The target is an ArsR family transcriptional regulator from the PVC group.

Target sequence: MNYQTAALYAGVLKAAAHPMRVRIIDELRQGDRCVRDLAALGTINQSNVSRHLATLEKAGIISGKRHLTKVIYHLESPEILDIFQPAAQVAKRDINRRKAKGRDL

Starting nanobody, numbered sequentially along the chain: QVQLVESGGGLVQAGGSLRLSCAASRSVSNIYIMGWYRQAPGKQRELVADITIVGSTDYADSVKGRFTIARDNAKNTAYLQMNSLKPEDTAVYYCNALLQFDSDRALWGQGTQVTVSS

Here is the predicted structure of the unmutated complex.
Amino acid sequence: MNYQTAALYAGVLKAAAHPMRVRIIDELRQGDRCVRDLAALGTINQSNVSRHLATLEKAGIISGKRHLTKVIYHLESPEILDIFQPAAQVAKRDINRRKAKGRDL
Amino acid sequence: QVQLVESGGGLVQAGGSLRLSCAASRSVSNIYIMGWYRQAPGKQRELVADITIVGSTDYADSVKGRFTIARDNAKNTAYLQMNSLKPEDTAVYYCNALLQFDSDRALWGQGTQVTVSS
């Protein structure tokens, strides 16, 4: 894999790499959402969630469209959801390894 | 073809109450937002209230504390309880529904006249 391809992949991964942005992506699996429904996920104010939405939108993961008085966000690439299960397996393996080490076989 | 069926408008004296209903004419599985907009003669259409499928609500400042929106997701029906009505609430009230999943398509009702006399 050349460096430019790796940089493109890293850019998408970096945009998703925050607990709140993972939760936003997961919520958009259910369907399109307005800002107030996404803000409720993290018990954070709307200005903080808007920064996370901008990061995801800049990377092409989500898009916002104005509908009447609201901006409605849409998950552009549902394929991004496929990274959650491998990431969870990596985290689970690390947790299990630490537990085995701590027991002093 | 899906249409929104509206009911509950009419003439009422100031301080009175009305309840508006809006239902999809047939089952639609993916309505994200339901709500009402109103338009008085010579005025721009304005949001009155809306409610999302997850239950979050938005209200115009002029109706907060007087109007309550609710929805029954199983029936794709929304309700607007309008209490303490004022003459300035006089308008045509239009039900609106926004579908999920990359739909730019909104559904609009035909409008329901609400008239509040002093």

All structures and changes in binding described here are computed predictions, not laboratory measurements.

## Trial 1

The replacements are Tyr32→Gln + Asp50→Tyr + Thr52→Leu + Leu98→Val. Binder Tyr32 and Thr52 hydrogen-bond to target Asp37, Asp50 forms salt bridges with target Arg36 and Lys70, and Leu98 rests against target His67 and Ile72. Following these changes, the predicted complex is far less stable, so the starting design remains the incumbent. No reliable pose emerges, plausibly because several polar partners are lost together.

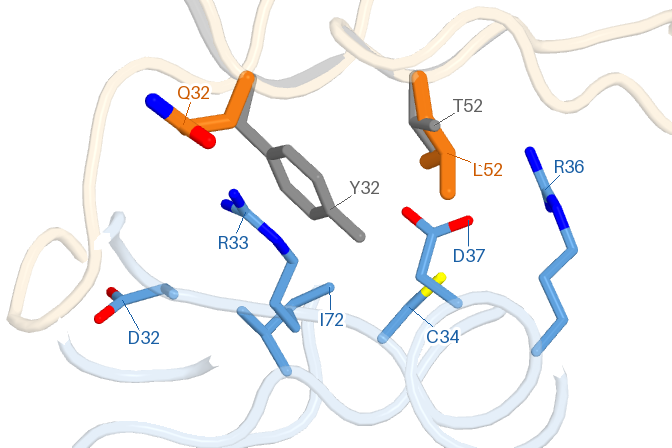
Tyr32→Gln and Thr52→Leu overlaid on the earlier pose, with old side chains gray, new ones orange and target residues, including Cys34 and Asp37, blue. In every panel, a dashed line is a polar contact in that particular model; the text counts only contacts that most of the models share.

## Trial 2

Gln100→Ser + Phe101→Ala + Asp102→Lys alters CDR3. Phe101 lies against target Gly31 and makes a backbone hydrogen bond to target Asp32, which its two neighbors only graze. The prediction is reduced binding. The pose is uncertain, though losing the aromatic packing may contribute.

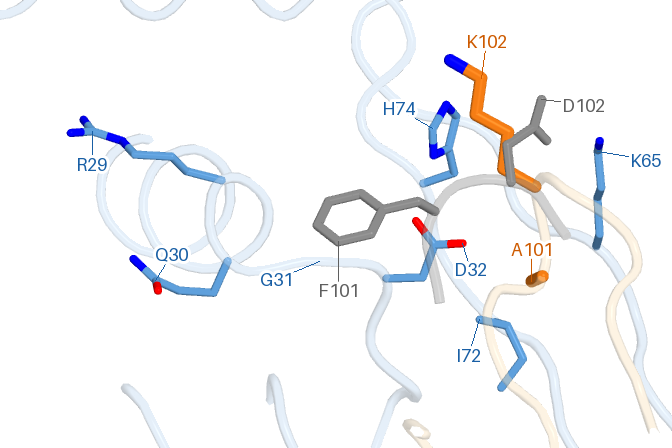
Phe101→Ala and Asp102→Lys overlaid on the earlier pose, near target Gly31 and Asp32.

## Trial 3

Next comes Tyr32→His + Ser56→Phe + Asn96→Trp. Tyr32 covers the target's Asp32–Cys34 loop, Ser56 hydrogen-bonds to its helical Arg36 and Asp37, and Asn96 brushes its His67 and Leu68. The variant is predicted to bind far less strongly than the incumbent. It has no dependable pose, but phenylalanine cannot supply serine's hydroxyl bonds, which is one possible cost.

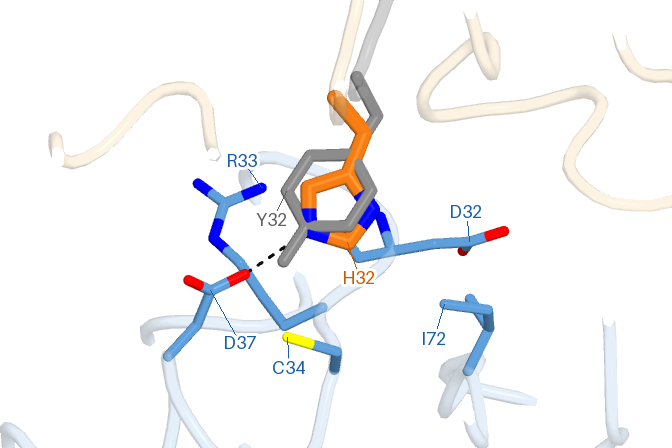
Tyr32→His beside target Arg33, Cys34 and Asp37.

## Trial 4

Gln100→Phe changes a CDR3 residue that only skims the target from Gln30 to Arg33. In predicted binding, this is a large step backward. The variant cannot be placed reliably, and the sparse original contacts do not explain the loss. Perhaps a rigid ring fits poorly beside this polar loop.

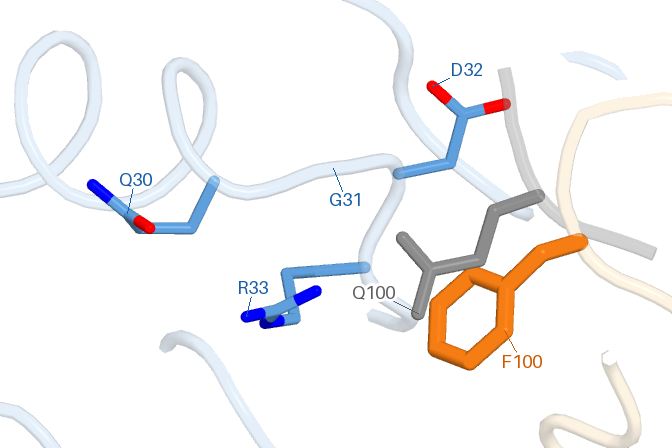
Gln100→Phe beside target Gln30 through Arg33.

## Trial 5

Val54→Leu + Ser56→Thr + Asp104→Arg spans CDR2 and CDR3. Val54 touches target Asp37, Ser56 bonds to target Arg36 and Asp37, and Asp104 scarcely reaches target Lys65. The modelled complex is more stable, and this variant becomes the incumbent.

Leu54 and Thr56 preserve their predecessors' contacts. Arg104 forms a salt bridge with target Asp32 and lies against target Lys65 and His74, while binder Gln100 gains a hydrogen bond to target Arg33. The charge reversal is a plausible contributor, but it is not tested alone.

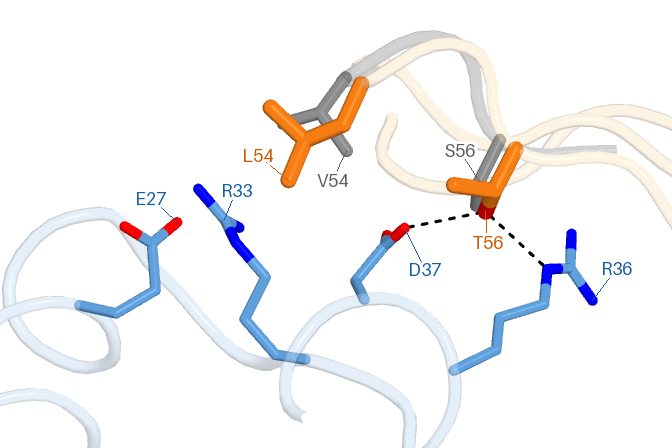
Ser56→Thr and Val54→Leu near target Arg33, Arg36 and Asp37.

## Trial 6

The replacements are Ile53→Ser + Leu98→Val + Ser103→Val + Ala106→Ser. Ile53 and Ser103 lack steady contacts, Leu98 touches target His67 and Ile72, and Ala106 grazes that histidine. The prediction is enhanced binding, and all four are carried forward.

Val98 keeps only the histidine contact, but Val103 now meets target Asp32 and Ile72. Ser106 and the Val103 backbone hydrogen-bond to target His67, and binder Gln100 to the backbone of target Asp32. Ser53 remains unengaged, suggesting that the gain comes from a better seated CDR3.

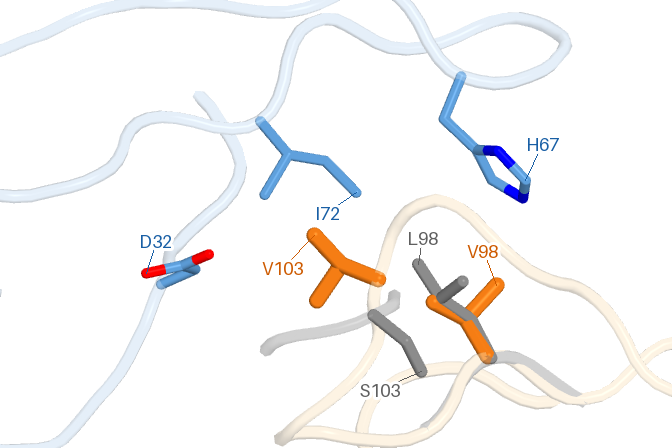
Ser103→Val and Leu98→Val near target Asp32, His67 and Ile72, with the old binder overlaid on the new pose.

## Trial 7

Phe101→Val changes a CDR3 residue that by now has no persistent target contact. The variant is expected to bind more strongly and becomes the incumbent. Val101 makes no lasting contact either, and binder Val103 loses its backbone bond to target His67, so the contacts do not explain the gain.

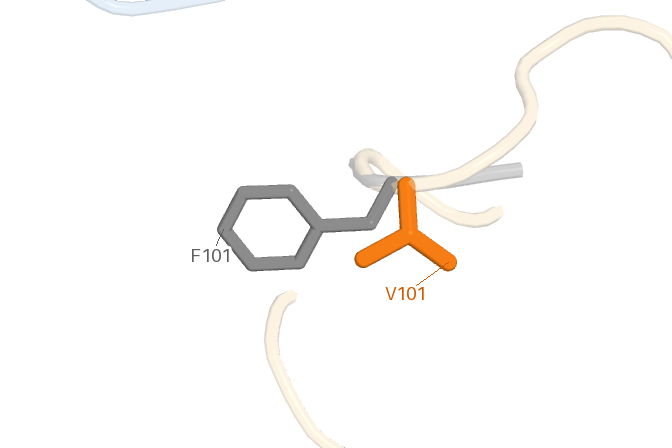
Phe101→Val, with no target residue close enough to draw.

## Trial 8

In Ile51→Gln + Leu54→Glu + Gln100→His, Ile51 grazes target Arg36, Leu54 lies against target Arg33 and Asp37, and Gln100 bonds to target Asp32 and Arg33. Predicted binding takes a large step backward, without a trustworthy pose. Glu54 may repel target Asp37, and histidine may miss glutamine's bonds.

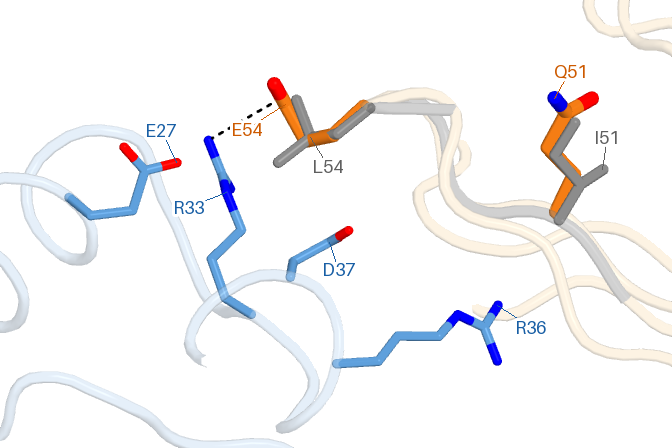
Leu54→Glu and Ile51→Gln near target Arg33, Arg36 and Asp37.

## Trial 9

Tyr32→Phe + Thr57→Met + Val98→Gly + Ser106→Val involves all three CDRs. Tyr32 hydrogen-bonds to the target's Asp37 and Cys34 backbone, Thr57 brushes target Arg36, and Val98 and Ser106 engage target His67. The computed complex is far less stable.

Phe32 and Val106 pack against the target without their predecessors' hydrogen bonds, Gly98 hardly touches it, and binder Gln100 loses its bonds too. New packing elsewhere apparently cannot compensate.

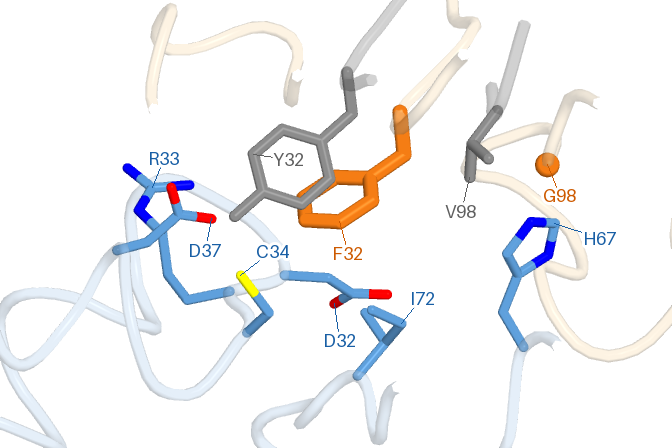
Tyr32→Phe and Val98→Gly near target Cys34, Asp37 and His67.

## Trial 10

The replacements are Ile33→Ser + Leu54→Ile + Gln100→Leu + Val103→Pro. The original residues contact, respectively, the target's Lys70, its Arg33 and Asp37, its Asp32 and Arg33, and its Asp32 and Ile72. The prediction is greatly reduced binding, with no settled pose. Leucine cannot make glutamine's side-chain hydrogen bonds, and proline may distort CDR3.

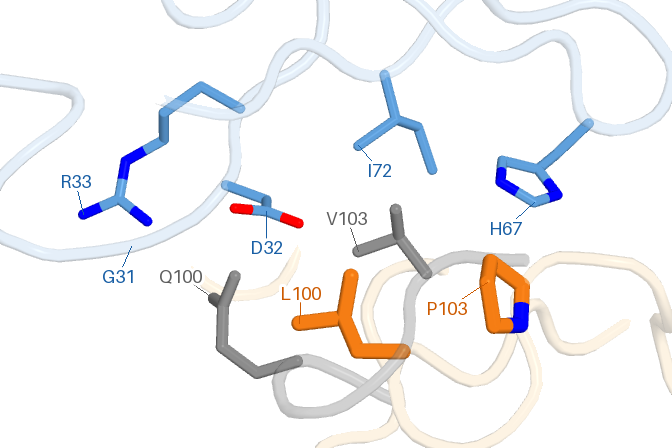
Val103→Pro and Gln100→Leu near target Asp32, Arg33 and Ile72.

## Trial 11

Next is Ile51→Thr + Asp58→Ile + Arg105→Tyr + Ser106→Tyr. Ile51 only skims target Arg36, as does Asp58, whose initial salt bridges are already gone. Arg105 grazes target His67, to which Ser106 hydrogen-bonds. The variant is predicted to bind far less strongly.

Ile58 now rests on target Arg36, and Tyr106 trades the hydrogen bond for packing. That trade may hurt, though the contacts hardly account for so large a loss.

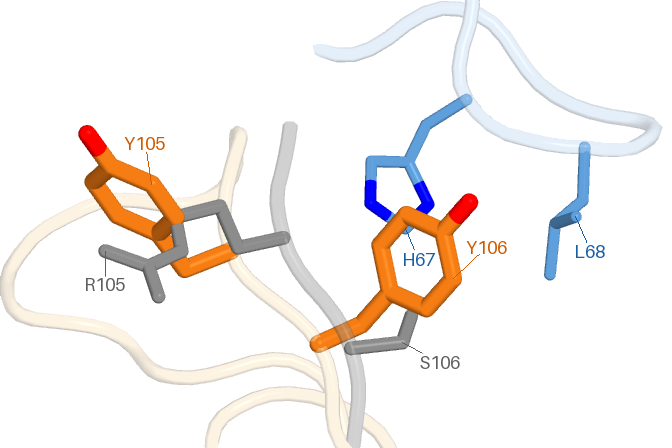
Ser106→Tyr and Arg105→Tyr near target His67 and Leu68.

## Trial 12

Val98→Ile enlarges a side chain resting on target His67. In predicted binding it is neither a gain nor a loss, so valine stays. Ile98 keeps the same contact, and framework Tyr37 gains a hydrogen bond to target Lys70. The site seems to tolerate an extra carbon.

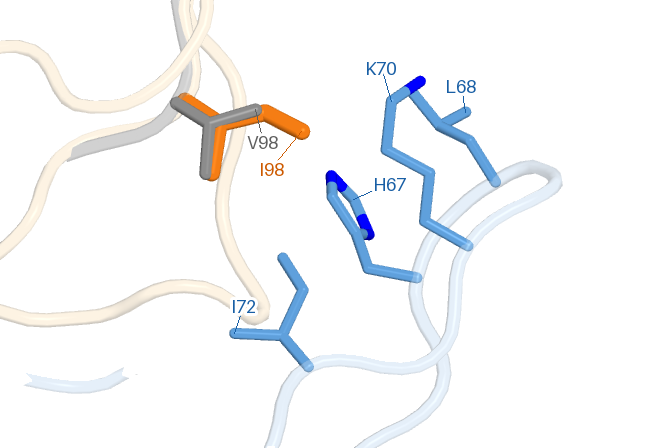
Val98→Ile near target His67, Lys70 and Ile72.

## Trial 13

In Thr56→Asn + Asp58→Glu + Gln100→His, Thr56 bonds to target Arg36 and Asp37, Asp58 grazes that arginine, and Gln100 bonds to target Asp32 and Arg33. After replacement, the modelled complex is less stable.

Glu58 gains a salt bridge to target Arg36, but Asn56 lacks threonine's side-chain bond to it. His100 makes no hydrogen bonds, and binder Val98 leaves target His67. These losses probably outweigh the new charge pair.

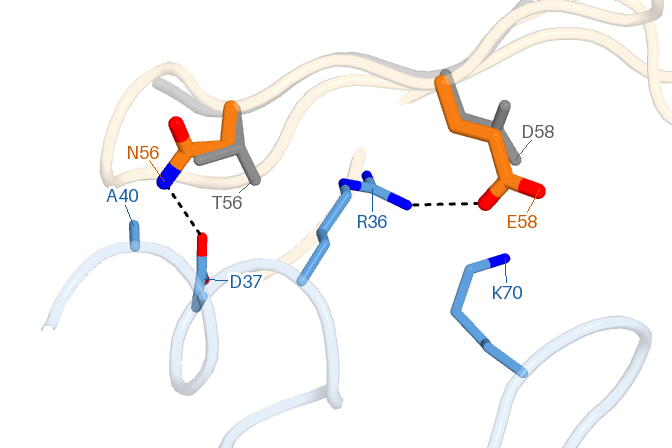
Thr56→Asn and Asp58→Glu near target Arg36, Asp37 and Lys70.

## Trial 14

Thr56→Ser + Val98→Leu + Ser106→Ala restores three starting residues. Thr56 engages target Arg36 and Asp37, and the other two meet target His67. The prediction is reduced binding.

Ser56 keeps the same contacts and Leu98 regains target Ile72, but Ala106 and the binder's Arg104 backbone make no hydrogen bond to target His67. A looser hold on this histidine is the likely cost.

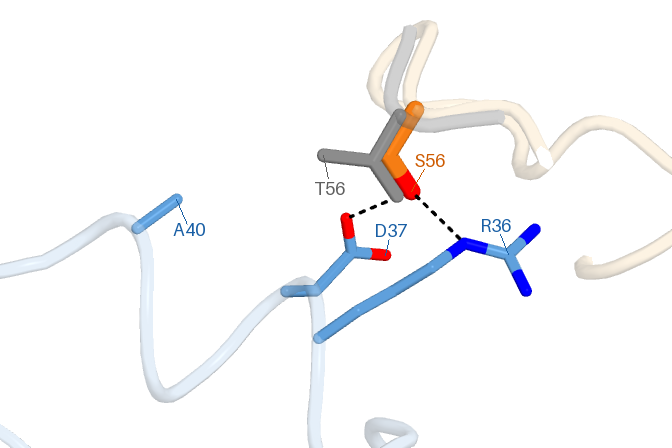
Thr56→Ser beside target Arg36, Asp37 and Ala40.

## Trial 15

The replacements are Asp50→Gly + Asp58→Pro + Ser106→Gln. Asp50 pairs with target Arg36 and Lys70, Asp58 brushes the arginine, and Ser106 bonds to target His67. The variant is expected to bind far less strongly. No pose is convincing, perhaps because the salt bridges vanish or because glycine and proline unsettle CDR2.

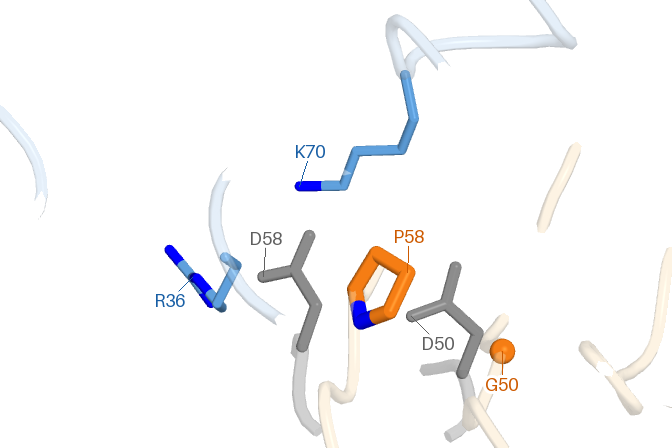
Asp58→Pro and Asp50→Gly near target Arg36 and Lys70.

## Trial 16

In Ile33→Lys + Ile51→Leu + Arg105→Ile, Ile33 lies against target Lys70, while the others lightly touch target Arg36 and His67, respectively. In predicted binding this is a large setback. The pose is unresolved, but a lysine facing target Lys70 could repel it.

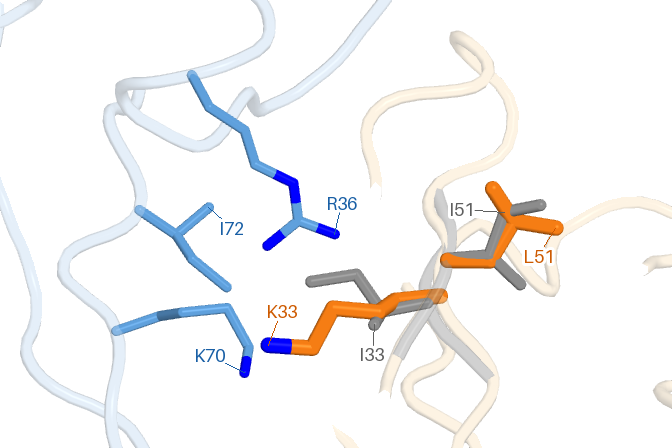
Ile33→Lys and Ile51→Leu overlaid on the earlier pose, near target Arg36, Lys70 and Ile72.

## Trial 17

Tyr32→Asn changes the CDR1 residue that covers target Arg33 and Cys34 and bonds to the target's Cys34 backbone and Asp37. The predicted complex is far less stable. Asn32 bonds only to the backbone of target Asp32, and binder Gln100 loses its bond to target Arg33. Asparagine is probably too short to do tyrosine's work.

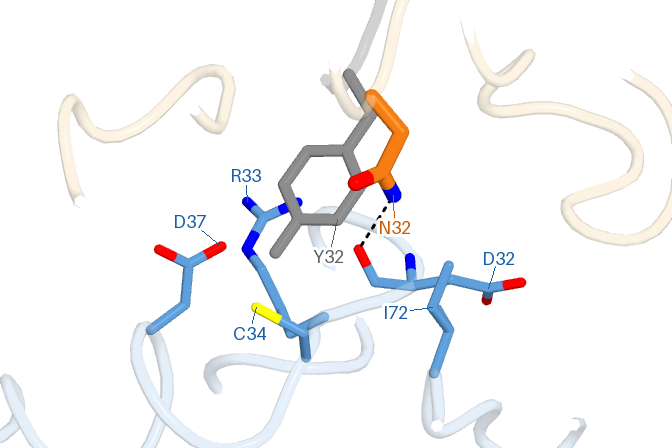
Tyr32→Asn near target Asp32, Arg33, Cys34 and Asp37.

## What the predictions favor

The best design comes from trial 7 and is predicted to bind far better than the start, with a confidently modelled interface. It carries Ile53→Ser + Val54→Leu + Ser56→Thr + Leu98→Val + Phe101→Val + Ser103→Val + Asp104→Arg + Ala106→Ser.

Final sequence: QVQLVESGGGLVQAGGSLRLSCAASRSVSNIYIMGWYRQAPGKQRELVADITSLGTTDYADSVKGRFTIARDNAKNTAYLQMNSLKPEDTAVYYCNAVLQVDVRRSLWGQGTQVTVSS

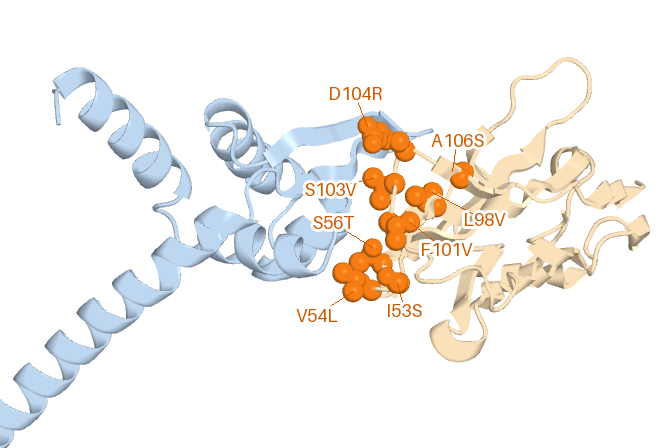
The final complex, with the target pale blue, the binder pale orange and side chains that differ from the start as orange spheres.

The predictions favor a polar core on the binder: Tyr32 for its ring and hydroxyl, acidic Asp50 between target Arg36 and Lys70, and small hydroxyl side chains at 52 and 56 facing target Asp37. In CDR3, they favor Gln100 against target Asp32 and Arg33, and hydrogen bonds from Ser106 and the Arg104 backbone to target His67. Aliphatic residues at binder positions 33, 54, 98 and 103 supply packing, with valine or isoleucine equally acceptable at 98, while framework Tyr37 and Trp108 meet target Leu68. Valine is preferred to phenylalanine at binder position 101, for no evident contact reason.

Single replacements argue against asparagine at 32 and phenylalanine at 100. Less directly, the combined trials argue against exchanging hydrogen bonds for hydrophobic bulk, placing like charges opposite target Asp37 or Lys70, and introducing glycine or proline at the interface.